The binder covers a mixed surface on an RNA pyrophosphohydrolase from Alphaproteobacteria: exposed hydrophobic side chains, several arginines and a cluster of glutamates. It is a 90-residue minibinder whose first helix makes most of the contacts, with support from the second and third.

Target sequence: MPELPYRRNVGAALFNRAGQVLIARRADVATEAWQLPQGGLDEGEEPRAAVLRELAEEIGTDRAEIIGEVPEWLRYDLPPELVGKALGGRYRGQMQKWFALRFLGRDEDIRLDLDPHPEFDAWRWEALAALPSLVVPFRRPVYERLVEAFTEFTRS

Starting binder: GLERLEEILFHLMDDAHYLRKQIDRNGGRMTPELRELVEEEIPVLEEFLEEYVRAARRQPGDPEYERRMAFAASVQRIIEFMRARLAAQQ

All structures and outcomes here are model predictions, and none has been checked by experiment. Each round mutates the parent sequence, the best design so far, and mutations are carried forward only where stated.

Round 1 changes histidine 17 to leucine in the first helix, and predicted binding is essentially unchanged. Histidine hydrogen-bonds to target Asp28 and touches Glu119, whereas leucine only grazes target Arg26 and Asp28. The hydrogen bond appears to be worth little.

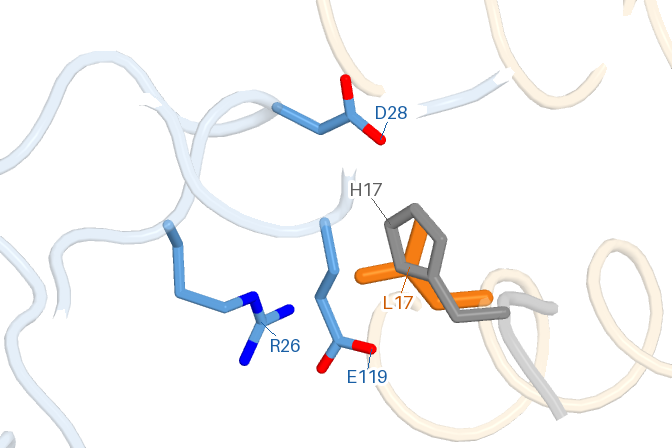
Histidine 17 to leucine, with the old side chain in gray, the new one in orange, and target Arg26, Asp28 and Glu119 in blue. These views use one predicted model apiece and draw its polar contacts as dashes; only those that persist from model to model count as bonds in the text.

Round 2, phenylalanine 48 to tyrosine in the second helix, has a roughly neutral predicted effect. The ring stays against target Leu82 but leaves Glu81, and the added hydroxyl finds no hydrogen-bond partner on the target.

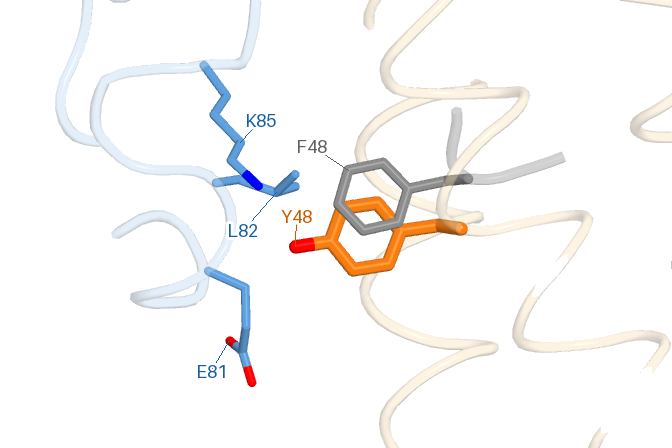
Phenylalanine 48 to tyrosine, with target Glu81, Leu82 and Lys85.

Round 3 combines lysine 21 to arginine with leucine 37 to phenylalanine. Predicted binding hardly moves. Arginine keeps the first helix's salt bridges to target Glu54 and Glu58 and adds Glu57 and Glu119, while phenylalanine, on the second helix, adds target Gly88 to its contacts. Repulsion between the new arginine and target Arg53 may offset these gains.

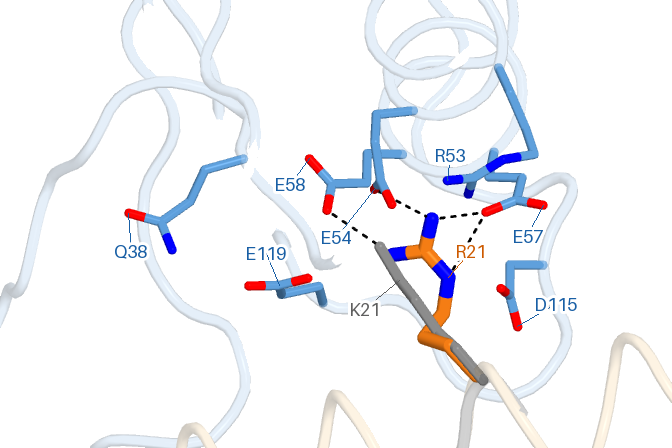
Lysine 21 to arginine, with target Arg53, Glu54, Glu57, Glu58 and Glu119.

Round 4 mutates lysine 21 to phenylalanine, leaving predicted binding about the same. The salt bridges give way to glancing contacts with the acidic cluster. Exposed ion pairs often barely repay the cost of shedding water, which could explain this tolerance.

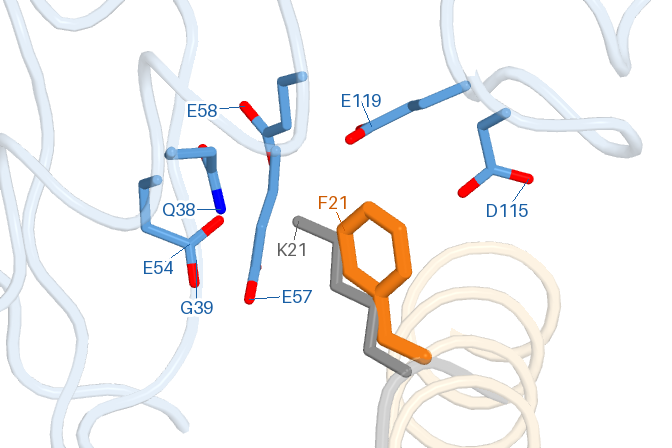
Lysine 21 to phenylalanine, with target Glu54, Glu57 and Glu58.

Round 5 changes valine 44 to leucine in the second helix and alanine 70 to leucine in the third. Predicted binding is improved, and both enter the parent sequence. Leu44 rests against target Lys85 as valine did, while Leu70 just reaches target Ala30 and Thr31, where alanine had no lasting contact. The longer side chains may fill the interface edges better, though neither can be credited alone. Elsewhere, binder His17 moves its hydrogen bond to target Glu119, and binder Asp15 loses its salt bridge to target Arg7.

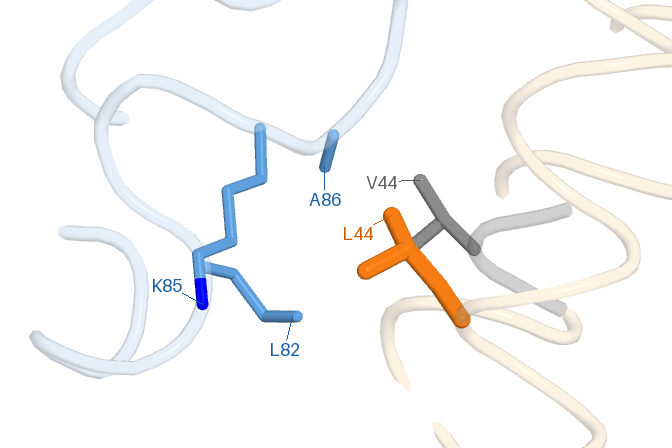
Valine 44 to leucine, with target Leu82, Lys85 and Ala86.

Round 6 pairs phenylalanine 10 to leucine with aspartate 15 to tyrosine, both in the first helix. The predicted effect is strongly negative. Phenylalanine spans target Arg26, Val29, Ala33, Val136 and Phe138, but leucine reaches only the last two. Tyrosine, like aspartate, lies against target Leu87, but binder Tyr18 loses its contact there. An underfilled pocket, crowding at Leu87, or both could be responsible.

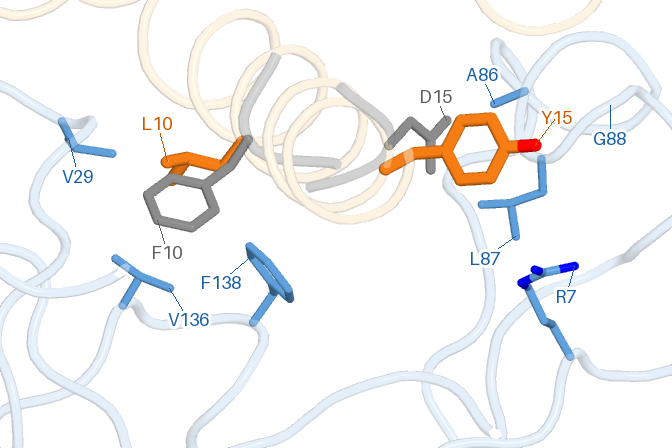
Phenylalanine 10 to leucine and aspartate 15 to tyrosine, with target Val29, Leu87, Val136 and Phe138.

In round 7, histidine 17 to tyrosine and tyrosine 18 to tryptophan leave predicted binding nearly unchanged. Tyr17 touches target Glu119 without histidine's hydrogen bond, and Trp18 takes over the contact with target Leu87. Other aromatic rings seem acceptable at both positions.

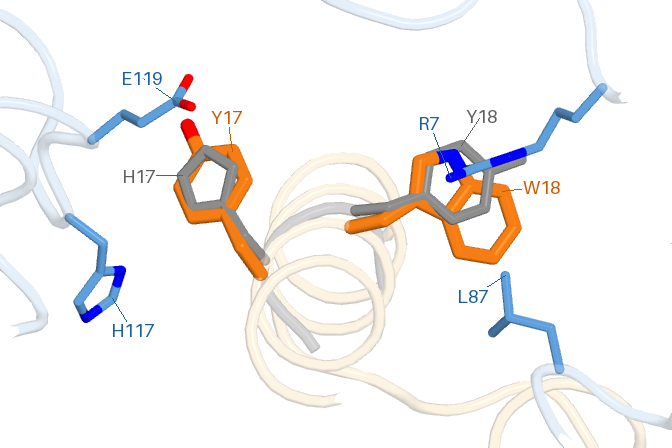
Histidine 17 to tyrosine and tyrosine 18 to tryptophan, with target Leu87 and Glu119.

Round 8 introduces leucine 37 to isoleucine and phenylalanine 81 to aspartate, with little predicted effect. Isoleucine preserves the hydrophobic contact with target Leu87. On the third helix, aspartate gives up the ring's contact with target His117, perhaps compensated by a new hydrogen bond to that histidine from binder Arg85.

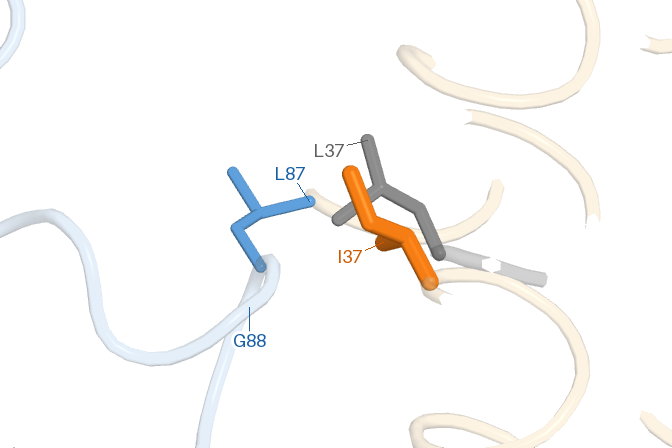
Leucine 37 to isoleucine, with target Leu87 and Gly88.

Round 9 changes arginine 4 to methionine and aspartate 14 to serine in the first helix. Predicted binding is reduced. Methionine trades a salt bridge with target Glu81 for a faint contact, and serine replaces bridges to target Arg26 and Arg139 with a hydrogen bond to Arg26. Both lose charge pairing and offer little in return, so either may account for the drop.

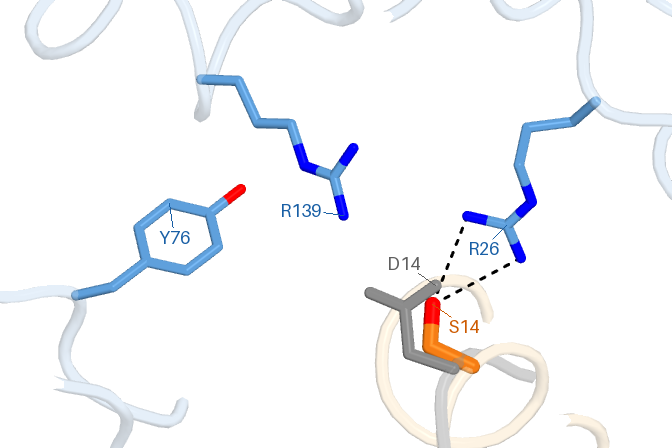
Aspartate 14 to serine, with target Arg26, Tyr76 and Arg139.

Round 10, glutamate 41 to arginine in the second helix, has a negative predicted effect. Glutamate hydrogen-bonds to the backbone of target Leu87, whereas arginine bonds to that of Lys85. Binder Tyr18, Leu19 and Leu37 all lose touch with Leu87, suggesting that glutamate holds this target loop against them.

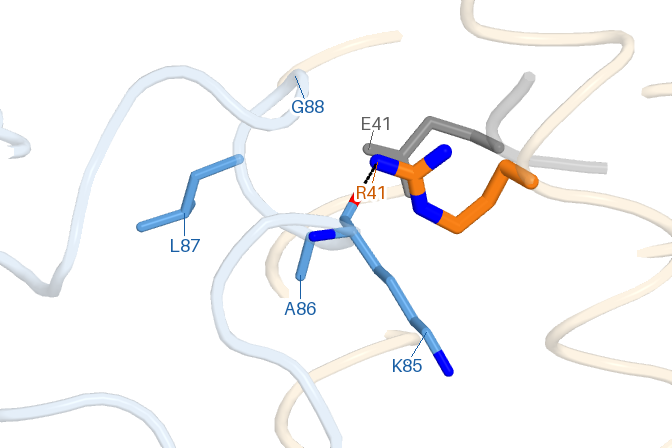
Glutamate 41 to arginine, with target Lys85, Ala86, Leu87 and Gly88.

Round 11 mutates aspartate 14 to phenylalanine, and predicted binding holds about level. The salt bridges disappear, but the ring lies against target Arg26, Phe138 and Arg139. Aromatic faces associate well with arginine, so packing may substitute for charge pairing in a way that serine cannot.

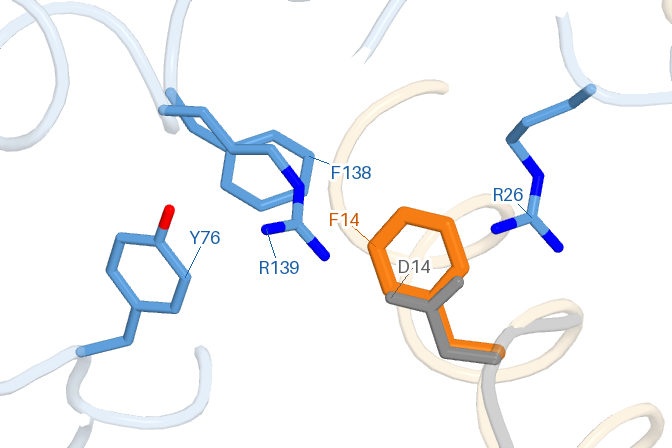
Aspartate 14 to phenylalanine, with target Arg26, Phe138 and Arg139.

In round 12, leucine 12 to asparagine and arginine 77 to threonine reduce predicted binding. On the first helix, asparagine only brushes target Leu82, which leucine sat against. On the third, threonine loses a marginal contact with target Ala30. Poorer hydrophobic cover of Leu82 is a plausible cause, although the mutations are not separated.

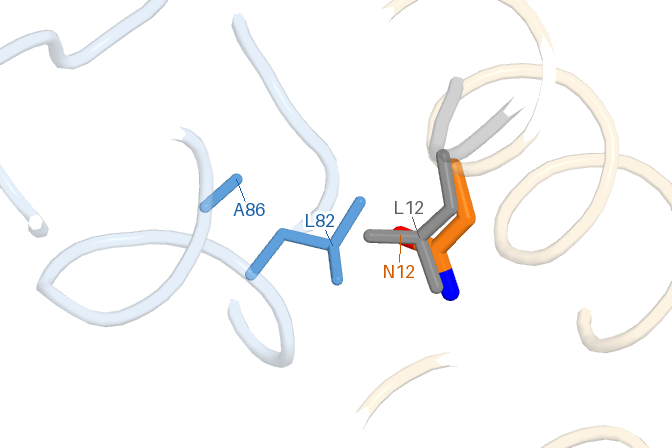
Leucine 12 to asparagine, with target Leu82 and Ala86.

Round 13 changes arginine 4 to histidine. The predicted effect is positive, and the mutation joins the parent sequence. The salt bridge to target Glu81 becomes a hydrogen bond, with the ring also resting against that residue. A compact polar fit may suit this site better than a long, flexible charged side chain.

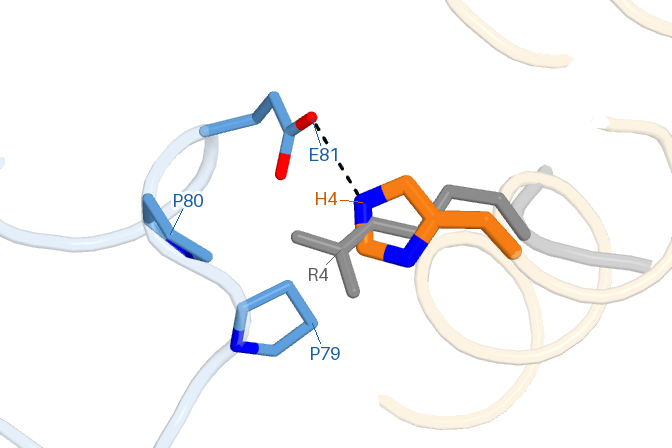
Arginine 4 to histidine, with target Pro79, Pro80 and Glu81.

Round 14 combines isoleucine 8 to valine with aspartate 15 to tyrosine, and predicted binding is sharply reduced. Valine retains the first helix's contacts with target Pro79, Glu81 and Leu82. Tyrosine gains a hydrogen bond to the backbone of target Gly88, but binder Tyr18, Leu19 and Leu37 separate from target Leu87. Together with round 6, this points to crowding by Tyr15, though it is never tested alone.

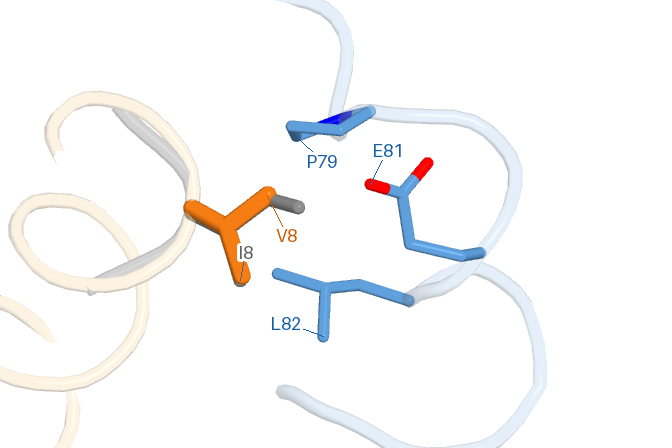
Isoleucine 8 to valine, with target Pro79, Glu81 and Leu82.

With arginine 20 to lysine in round 15, predicted binding is effectively unchanged. Either long, basic side chain reaches from the first helix to target His117, so arginine's guanidinium group seems unnecessary.

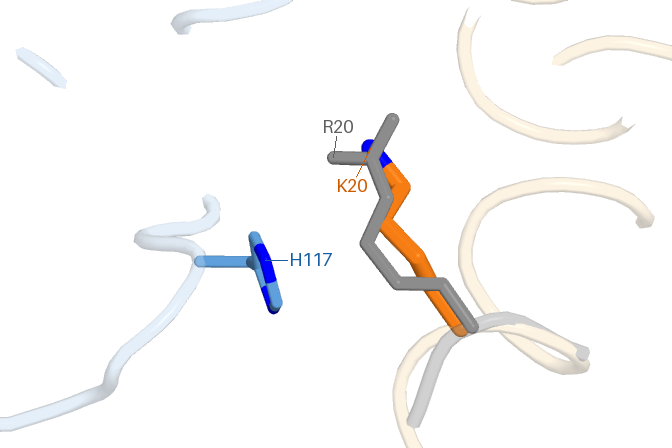
Arginine 20 to lysine, with target His117.

Round 16 brings glutamate 7 to leucine and isoleucine 8 to leucine, and the predicted effect is negative. Position 7 still meets target Pro79 and Phe138, and position 8 still meets target Pro79, Glu81 and Leu82. Binder Phe48 leaves target Glu81, but the contacts offer no clear explanation.

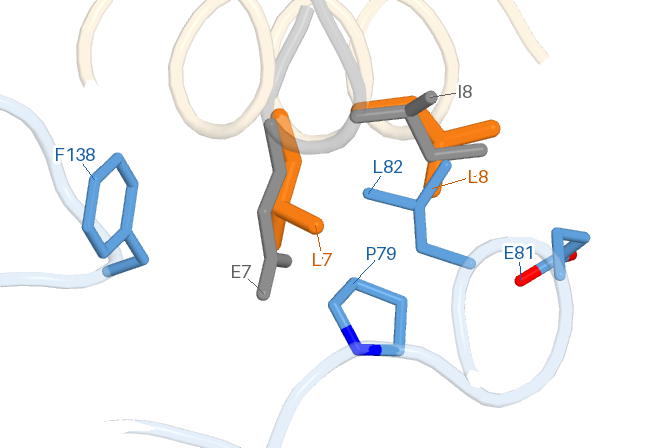
Glutamate 7 to leucine and isoleucine 8 to leucine, with target Pro79, Glu81, Leu82 and Phe138.

Round 17 changes arginine 67 to leucine and leucine 70 to isoleucine in the third helix. Predicted binding stays much the same. Position 67 loosens its contact with target Thr31, while position 70 settles more firmly on target Ala30 and Thr31, possibly an even trade.

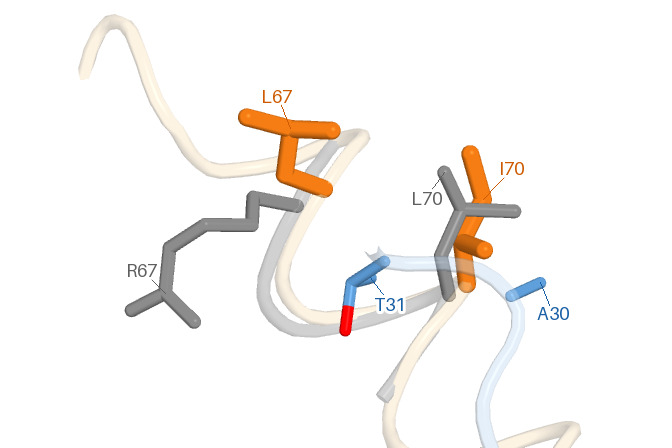
Arginine 67 to leucine and leucine 70 to isoleucine, with target Ala30 and Thr31.

The best design overall comes from round 13 and carries arginine 4 to histidine, valine 44 to leucine and alanine 70 to leucine. Its predicted binding is improved over the start, and its interface is modelled with confidence.

Final binder: GLEHLEEILFHLMDDAHYLRKQIDRNGGRMTPELRELVEEEIPLLEEFLEEYVRAARRQPGDPEYERRMLFAASVQRIIEFMRARLAAQQ

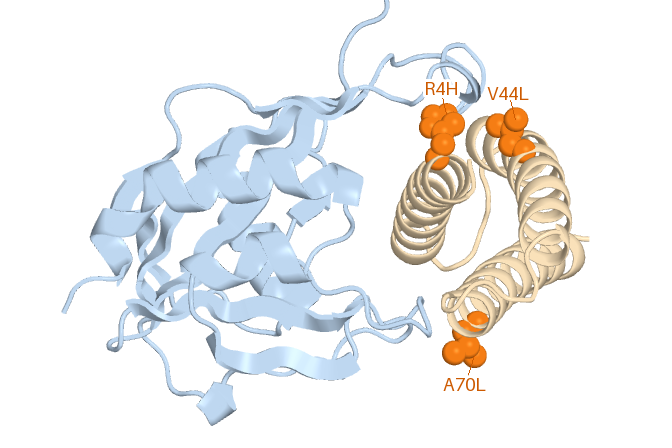
The final complex, with the target in pale blue, the binder in pale orange, and binder His4, Leu44 and Leu70 as orange spheres.

Against this target, the predictions favor a closely fitted first helix: histidine at position 4 beside target Glu81, hydrophobic Ile8 and Leu12 over target Leu82, and an aromatic Phe10 between target Val29 and Phe138. Of these, only His4 is supported by a single mutation. They also favor surrounding target Leu87 with aromatic or aliphatic side chains at binder positions 18, 19 and 37, with a small residue such as aspartate at 15 and glutamate at 41 to bond to the loop's backbone. Leucines at 44 and 70 help when introduced together. Position 14 accepts either an acid or an aromatic ring against the target's arginines, and positions 17, 20 and 21 tolerate change. The mutations to avoid are arginine at 41 and, judging from paired changes, tyrosine at 15, a smaller side chain at 10, a polar one at 12, methionine at 4 with serine at 14, and leucines at both 7 and 8.